Mutating an antibody Fv against a RovC-like DNA binding domain

The target is the T6SS transcription factor RovC-like DNA binding domain-containing protein, or possibly one domain of it: MPAELELDPDVDDQAPDGPDVTPYDEAHFVTYLRLLDAKADGAHWTEVARIVLHRDPDREEARTRRCFESHMVRAQWMTKRGYRRLLEQSVEQARRPRS

The starting binder is an Fv with a heavy chain (HC) and a light chain (LC): VH: QVQLVQSGAEVKKPGASVKVSCKASGYTFLYSEMHWVRQAPGQGLEWMGRIYPFIGNTKYAPRLQDRVTMTRDTSTSTVYMELSSLRSEDTAVYYCARLKHIPKGYWGQGTTVTVSS VL: DVVMTQSPLSLPVTLGQPASISCKSSQSLVRGSGYSSLNWFQQRPGQSPRRLIYEASKRDSGVPDRFSGSGSGTDFTLKISRVEAEDVGVYYCMQNAHSPLTFGQGTRLEIK

Predicted complex (target, then binder):
């Protein structure tokens, strides 16, 4: 059974950049989906950072930009590999009997 | 082009249940949460809850949480709202909506549910 | 629940003149970004609502620039610089900073 996900968790300055899905990724997959949803409709990165990441690009532009870019790169990576693996893991857990 | 197409009007008796569908197209269904909002005749808007289609996670308005259930079918890009133990006060137009999407929100055409004895 | 209070509830306006609608929330709507999670919707007669404004002041794609939103925290305003016939309808504010999401009572705009 998949763990209940926090829909609006705190966001670090940098997303993971390694080849494996991490516990941080699992806690933030809703954040990643919201980033992709906004990108698909052409939202400006400053608006996305404010609304999805709750960061202020007007006050801390460089830090906010790094946060946005790393999380967007990670979100895109997740669509190619990570979400399929995470979905597979969730299905496997849901089918297992408890001992 | 984004479209949210809802099922047709329903007439129900008190105590019955109703299940309204909302078929989404023109965007990645799994990425966006879907909200349900209702409007009784001549009255304002009431938020009922939302579902996140990817994992099926839901949040309901406390006033309705004992009677409302939201589900989805990812293979048909469709969300459902079911309201049980219907009362005359539940007579309303029921809308699905992408309330939090940027840069533009979207609403379904509405589904009229009439509860009469 | 956060209570959203609109005023006026009825707003007759002469065509071409400005209109202003107030919305007050019972709690602050400020988020971590410093912006307020306040939205404005328009519902024309017989139609579904549509979003006009999000984040207190950002216009939705395709919304005319005669619509503007302002305010922060608990006090918000929607302005229409020059009312047109197509603007007839009911206007709602909504907050999405706190659960459950809540709407104002609505302001009916009519051409007199």
């Amino acid at each position: 059974m998949p763990a209940e996900l926090e829909l609006d968790p705190d966001v670090d300055d940098q997303a993971p950049d390694g080849p494996d899905v991490t516990p941080y990724d699992e806690a933030h997959f809703v954040t990643y989906l919201r980033l992709l949803d906004a990108k698909a409709d052409g939202a400006h990165w400053t608006e996305v950072a404010r609304i999805v990441l709750h960061r202020d690009p007007d006050r801390e532009e460089a830090r906010t930009r790094r946060c946005f870019e790393s999380h967007m790169v990670r979100a895109q990576w997740m669509t190619k590999r990570g979400y399929r693996r995470l979905l597979e893991q969730s299905v496997e857990q849901a089918r297992r009997p408890r001992s | 082009q984004v479209q949210l197409v809802q099922s047709g009007a329903e007439v129900k008796k008190p105590g019955a249940s109703v299940k309204v569908s909302c078929k989404a197209s023109g965007y990645t269904f799994l990425y966006s949460e879907m909200h349900w909002v209702r409007q009784a005749p001549g009255q304002g808007l009431e938020w009922m809850g939302r579902i996140y289609p990817f994992i099926g996670n839901t949040k309901y308005a406390p006033r309705l949480q004992d009677r409302v259930t939201m589900t989805r079918d990812t293979s048909t890009s469709t969300v459902y709202m079911e309201l049980s133990s219907l009362r005359s006060e539940d007579t309303a137009v029921y809308y699905c909506a992408r309330l939090k999407h940027i840069p533009k929100g979207y609403w379904g055409q509405g589904t009229t549910v009439t509860v009469s004895s | 629940d956060v209570v959203m209070t609109q005023s006026p509830l009825s707003l007759p306006v002469t065509l071409g003149q400005p209109a202003s609608i107030s919305c007050k929330s019972s709690q602050s709507l400020v988020r971590g970004s410093g912006y307020s999670s306040l939205n404005w919707f328009q519902q024309r007669p017989g139609q579904s609502p549509r979003r006009l404004i999000y984040e207190a002041s950002k216009r939705d794609s395709g919304v005319p620039d005669r619509f503007s939103g302002s305010g922060s925290g608990t006090d918000f305003t929607l302005k229409i610089s020059r009312v047109e016939a197509e603007d007839v309808g009911v206007y709602y504010c909504m907050q999405n900073a706190h659960s459950p999401l809540t709407f104002g009572q609505g302001t009916r705009l009519e051409i007199k």

In the starting model, the HC loops cover a helical patch of the target, with hydrophobic F29, V30, L33 and L36 next to acidic D37 and D41. The LC lies over target R50, I51 and H54 and reaches D8 in the N-terminal loop. Numbering is sequential along each chain, and residues without an HC or LC label belong to the target. None of these binders has been made or assayed, so all structures and effects on binding are predictions. Each step mutates the parent sequence, the best design up to that point.

Step 1 combines HC H101N and HC K104F in CDR-H3. The histidine packs against and hydrogen-bonds to D37 and D41, while the lysine has no lasting contact. The predicted effect is neutral, and the parent sequence stays. The asparagine only grazes I51, the phenylalanine makes no stable contact, and HC I102 loses A38. The contacts do not explain why these losses cost so little.

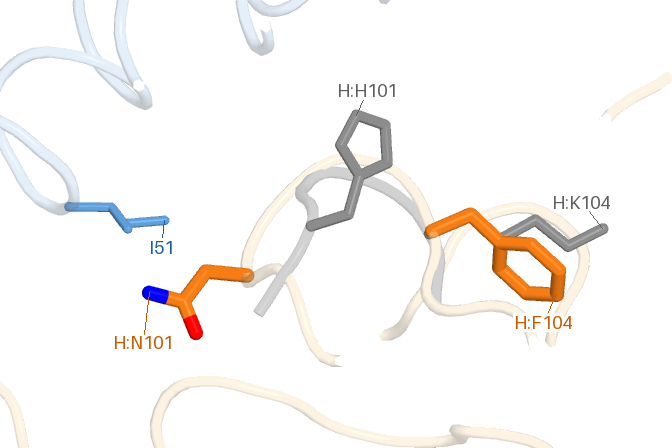
HC H101N and HC K104F near target I51, with the old binder laid onto the new pose; old side chains are gray, new ones orange and target residues blue. The close-ups each come from a single predicted structure, whose polar contacts are dashed; the text counts only contacts that most of the models share.

Step 2 pairs HC R98N with HC I102V. The arginine forms a salt bridge with D37, and the isoleucine nestles among A38, A43, V48 and I51. The predicted effect is strongly negative. No reliable binding pose emerges. Losing the charge, shortening the hydrophobic side chain, or both could be responsible.

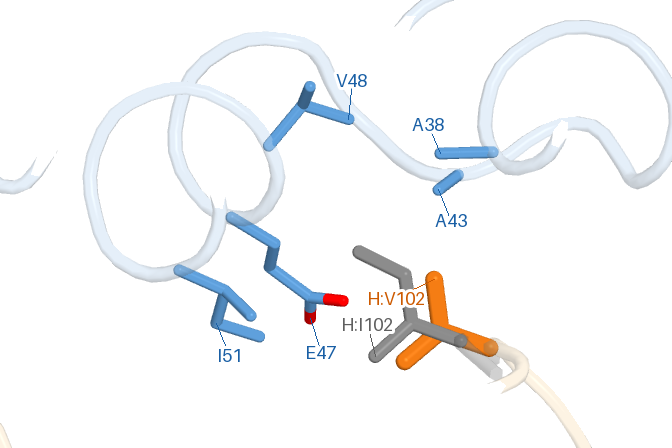
HC I102V laid onto the earlier pose, with target A38, A43, E47, V48 and I51.

Step 3, LC Y54N, changes a framework tyrosine that rests against I51. It has a negative predicted effect, and the placement of the Fv becomes uncertain. A small polar amide probably covers the isoleucine less well than an aromatic ring does.

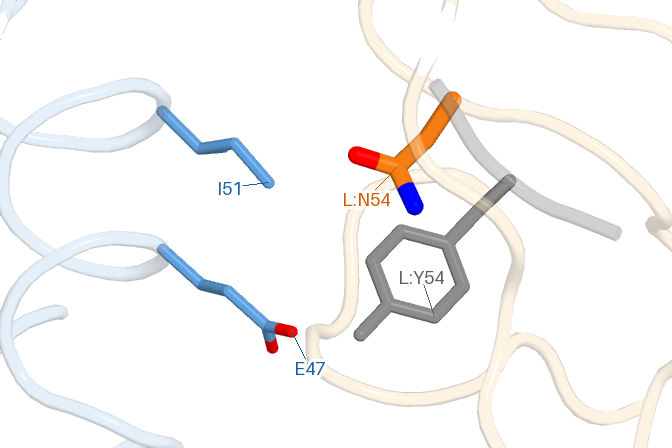
LC Y54N beside target E47 and I51.

Step 4 introduces HC K100R and LC S37Y. The CDR-H3 lysine sits near the like-charged R34, and the CDR-L1 serine has no consistent partner. The predicted effect is positive, and both mutations enter the parent sequence. HC R100 is still near R34, but now packs against it and L7, hydrogen-bonds to the L7 backbone and forms a salt bridge with D8. LC Y37 lies against I51 and H54, with hydrogen bonds to H54 and the backbone of R50 and I51. LC R31 gains a salt bridge to D10, while LC K58 loses one to E47. Both larger side chains appear to span gaps, and their contributions cannot be separated.

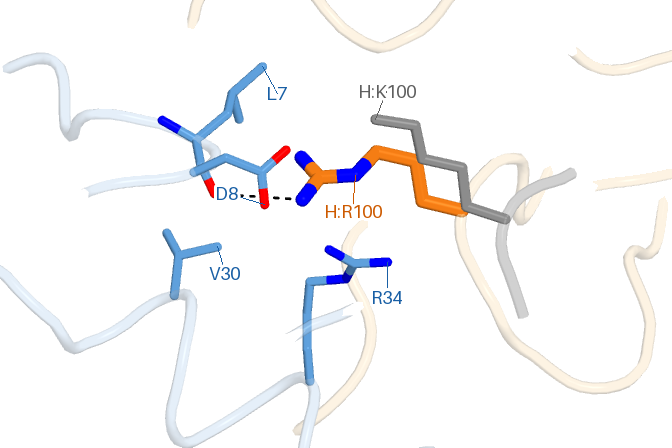
HC K100R with target L7, D8, V30 and R34.

In step 5, HC R100H and LC R31K replace two arginines that pair with D8. LC R31, in CDR-L1, also engages D10, H54 and the D8 backbone. Together they have a strongly negative predicted effect and leave no dependable pose. Histidine is shorter and mostly uncharged, and lysine lacks arginine's broad hydrogen-bonding group, so either might loosen the hold on this acidic loop.

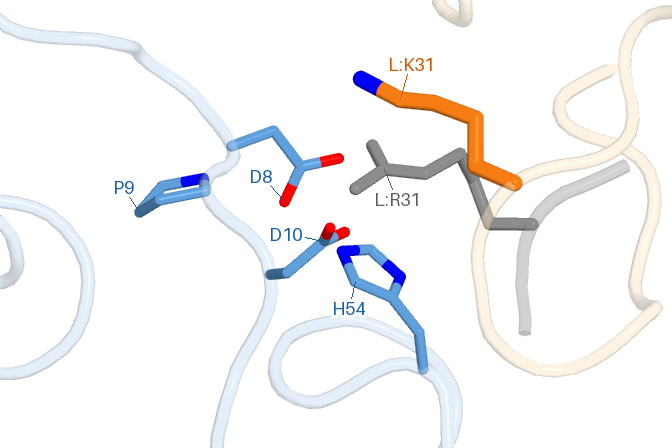
LC R31K with target D8, P9, D10 and H54.

Step 6 is LC S33W. This CDR-L1 serine fits against R50, H54 and R55, with hydrogen bonds to the backbone of the first two. The predicted effect is strongly negative, with no convincing pose. Tryptophan is probably too bulky for so close an approach.

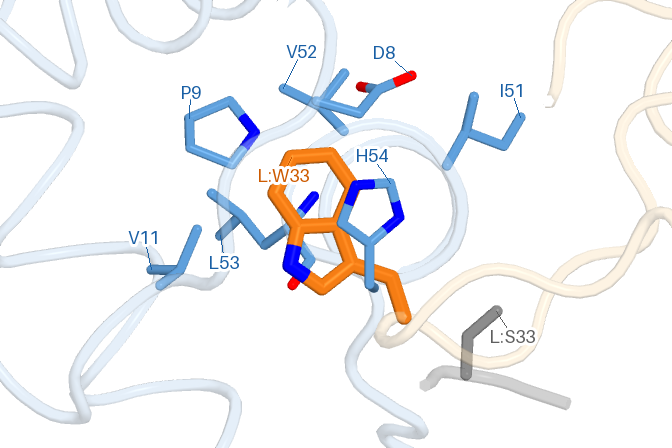
LC S33W laid onto the earlier pose, with target D8, P9, V11 and I51 through H54.

Step 7, LC S33N, puts a polar amide in place of the same closely packed serine. Again the predicted effect is strongly negative and the pose is unresolved. Since even this modest enlargement fares badly, the position seems to need small size as much as polarity.

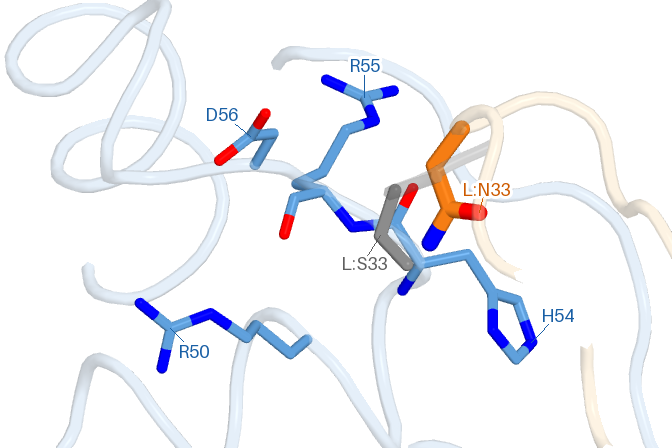
LC S33N near target R50, H54, R55 and D56.

Step 8 makes LC Y35P, at a CDR-L1 tyrosine that leans on R50 and hydrogen-bonds to it. A large negative effect is predicted, and the Fv cannot be placed reliably. Proline removes the aromatic ring and hydroxyl, and it may also distort the loop.

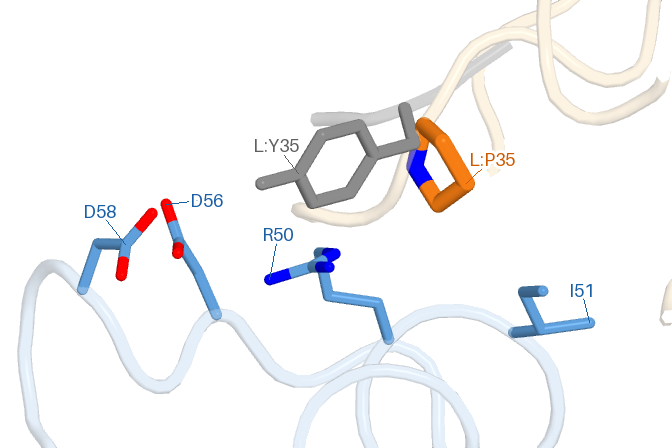
LC Y35P with target R50, I51, D56 and D58.

Step 9 is HC R100F, at the arginine that contacts L7, D8 and R34. Its predicted effect is strongly negative, and no pose is well supported. Phenylalanine cannot make the side chain's polar bonds to L7 and D8, and apparently offers too little packing in return.

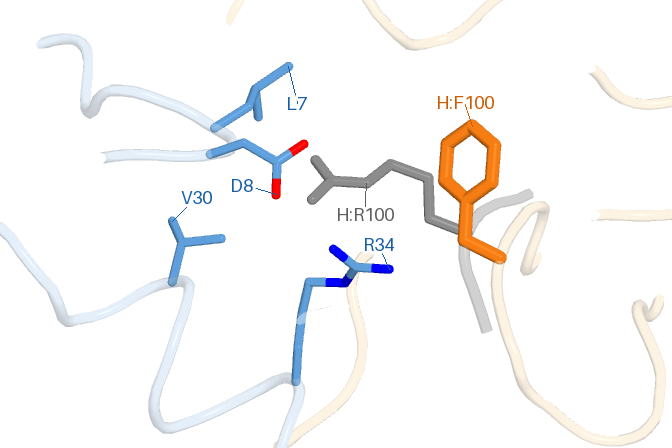
HC R100F laid onto the earlier pose, with target L7, D8, V30 and R34.

Step 10, LC A97K, changes a CDR-L3 alanine with no regular target contact. The predicted effect is positive, so the lysine joins the parent sequence. It only brushes L7, but the pose shifts. LC Y35 gains packing against I51 and H54, and LC R31 gains a hydrogen bond to H54. A few contacts go, including HC Y31 with T79 and the LC S33 hydrogen bond to R50. The benefit may come from this repositioning, or from added positive charge near the acidic loop.

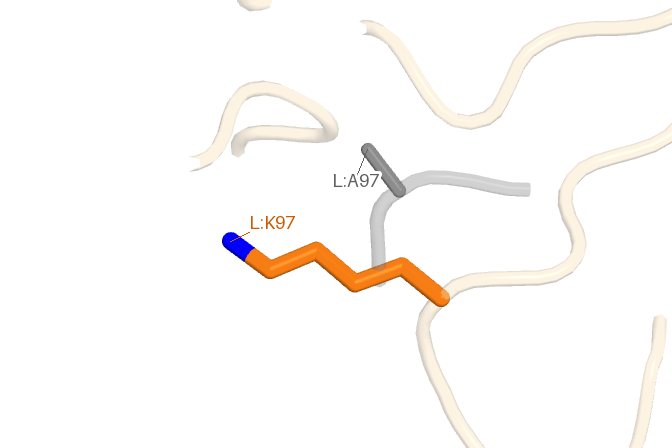
LC A97K, with no target residue close enough to be drawn.

Step 11, HC Y27F, removes the hydroxyl from a CDR-H1 tyrosine that has no persistent target contact. The mutation has a positive predicted effect and is carried forward. The phenylalanine has no persistent contact either. Elsewhere, HC Y31 regains T79, HC R100 trades salt bridges with D37 and D41 for packing against R34, and HC E33 loses a salt bridge to R34. The gain looks indirect, and these contacts do not clearly account for it.

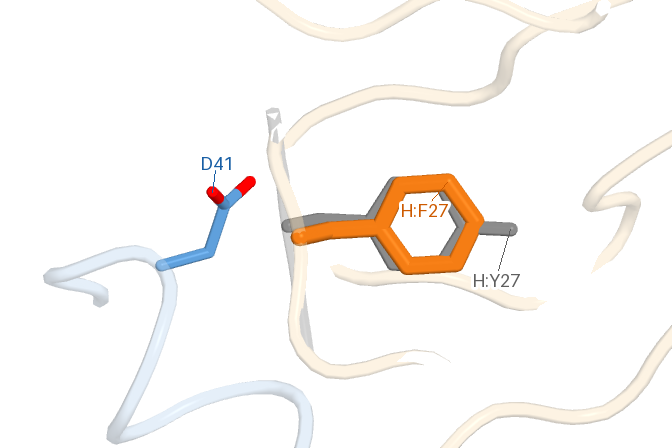
HC Y27F with target D41.

Step 12 is HC S32N, at a CDR-H1 serine that now only skims D37. The predicted effect is strongly negative. The asparagine hydrogen-bonds to D37 and HC E33 regains R34, but HC R98 loses its salt bridge to D37. HC F54 also loses T79, and LC Y35 loses H54. The neutral amide may displace a more valuable charged partner from the aspartate.

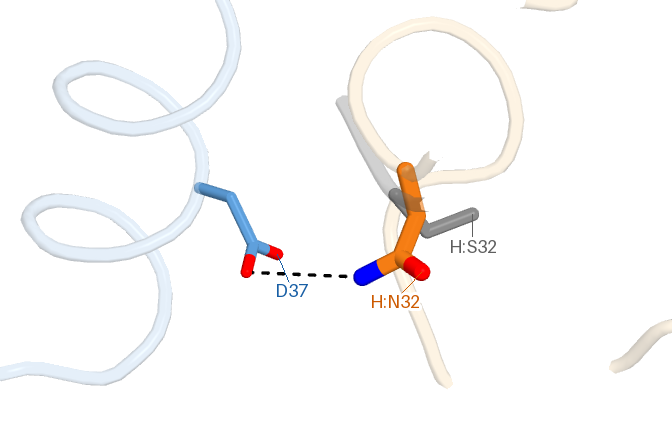
HC S32N beside target D37.

Step 13 tries HC R100W, where the arginine currently packs against and hydrogen-bonds to L7 and R34. The predicted effect is about neutral, and the parent sequence keeps arginine. Tryptophan packs against R34, I51 and V52, HC E33 pairs with R34, and LC E55 loses I51. The broad ring may repay the lost polar contacts in a way phenylalanine cannot, although the parent sequence has also changed since step 9.

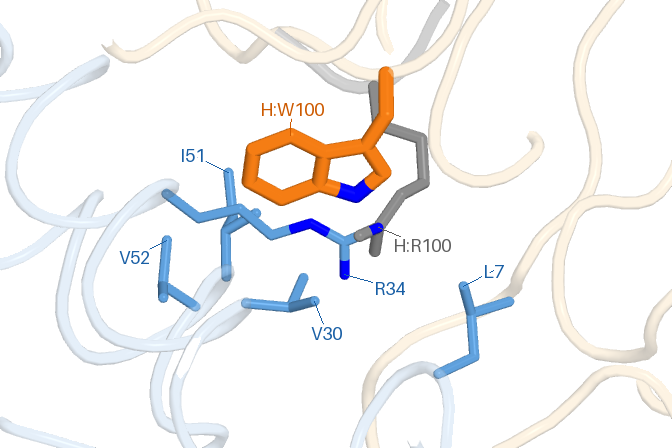
HC R100W among target L7, V30, R34, I51 and V52.

Step 14 combines HC Y31F and LC R31E. The CDR-H1 tyrosine lies on L36, D37 and T79, and the arginine pairs with D8 and D10 and touches H54. The pair's predicted effect is strongly negative, with no trustworthy pose. Repulsion between the glutamate and the aspartates is a plausible cause, but the lost tyrosine hydroxyl is not tested separately.

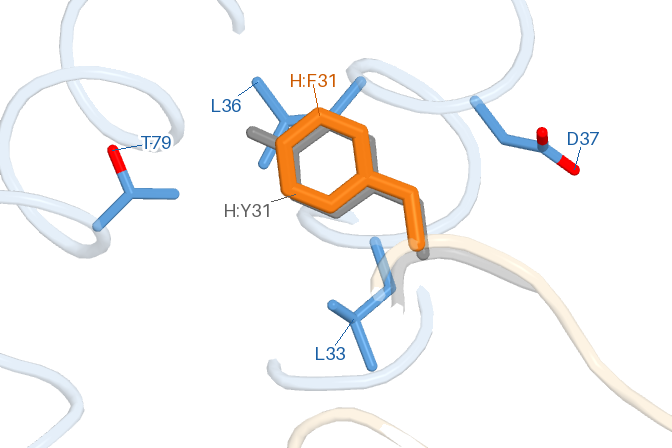
HC Y31F with target L33, L36, D37 and T79.

Step 15, LC H98Y, replaces a CDR-L3 histidine that has no stable target contact. A positive effect is predicted, and the parent sequence takes the mutation. The tyrosine packs against A3 and L5. Salt bridges return between HC E33 and R34 and between HC R100 and D8, and HC Y52 hydrogen-bonds to R34. The larger ring probably helps hold the target's N-terminal segment against the Fv.

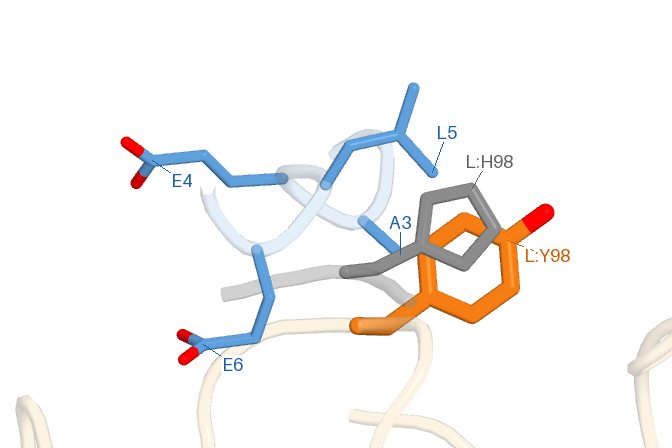
LC H98Y with target A3, E4, L5 and E6.

Step 16 is LC K97L. The lysine now packs against L5 and shares a backbone hydrogen bond with E6. The predicted effect is negative, so lysine stays. Leucine keeps both contacts, but the HC E33 and HC Y52 bonds to R34 disappear and LC Y35 loses H54. A new salt bridge from HC R50 to E6 and hydrogen bonds from LC Y37 apparently do not compensate. Lysine outperforms both alanine and leucine, which suggests that its charge helps near this acidic loop.

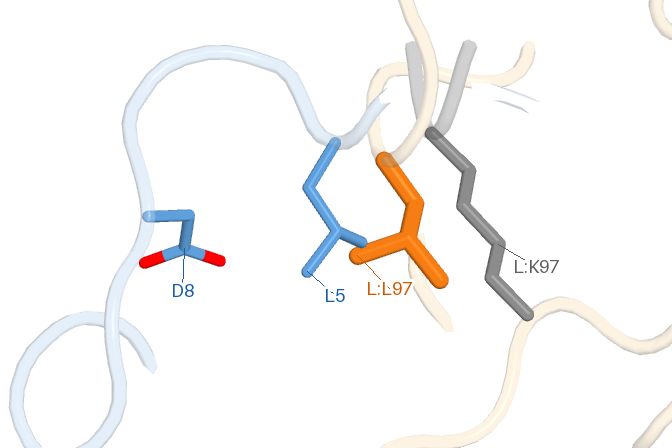
LC K97L with target L5 and D8.

The best design overall carries HC Y27F, HC K100R, LC S37Y, LC A97K and LC H98Y. Their combined predicted effect relative to the start is strongly positive, and the interface is modelled with confidence.

Final sequence: VH: QVQLVQSGAEVKKPGASVKVSCKASGFTFLYSEMHWVRQAPGQGLEWMGRIYPFIGNTKYAPRLQDRVTMTRDTSTSTVYMELSSLRSEDTAVYYCARLRHIPKGYWGQGTTVTVSS VL: DVVMTQSPLSLPVTLGQPASISCKSSQSLVRGSGYSYLNWFQQRPGQSPRRLIYEASKRDSGVPDRFSGSGSGTDFTLKISRVEAEDVGVYYCMQNKYSPLTFGQGTRLEIK

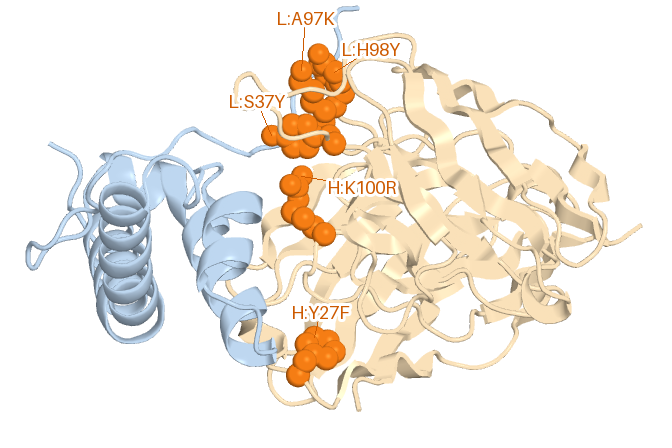
The final complex, with the target pale blue, the binder pale orange and side chains that differ from the start shown as orange spheres.

For this target, the predictions favor hydrophobic cover on the helices and positive charge opposite the aspartates. HC Y31, HC Y52 and HC F54 lay aromatic rings on the patch around L33 and L36, while HC I102, LC Y35 and LC Y54 surround I51. Arginine suits HC 98, facing D37 and D41, and LC 31, facing D8 and D10, though replacements at both are tested only in paired mutations. HC 100 favors arginine, with tryptophan a comparable alternative. Along the N-terminal loop, the favored residues are LC K97, LC Y98 and, as part of a pair, LC Y37. Away from direct contact, phenylalanine is preferred to tyrosine at HC 27.

The predictions argue against enlarging the serines at HC 32 and LC 33, removing the aromatic rings at LC 35 and LC 54, or putting phenylalanine at HC 100. They also generally disfavor giving up positive charge near the target's acidic residues.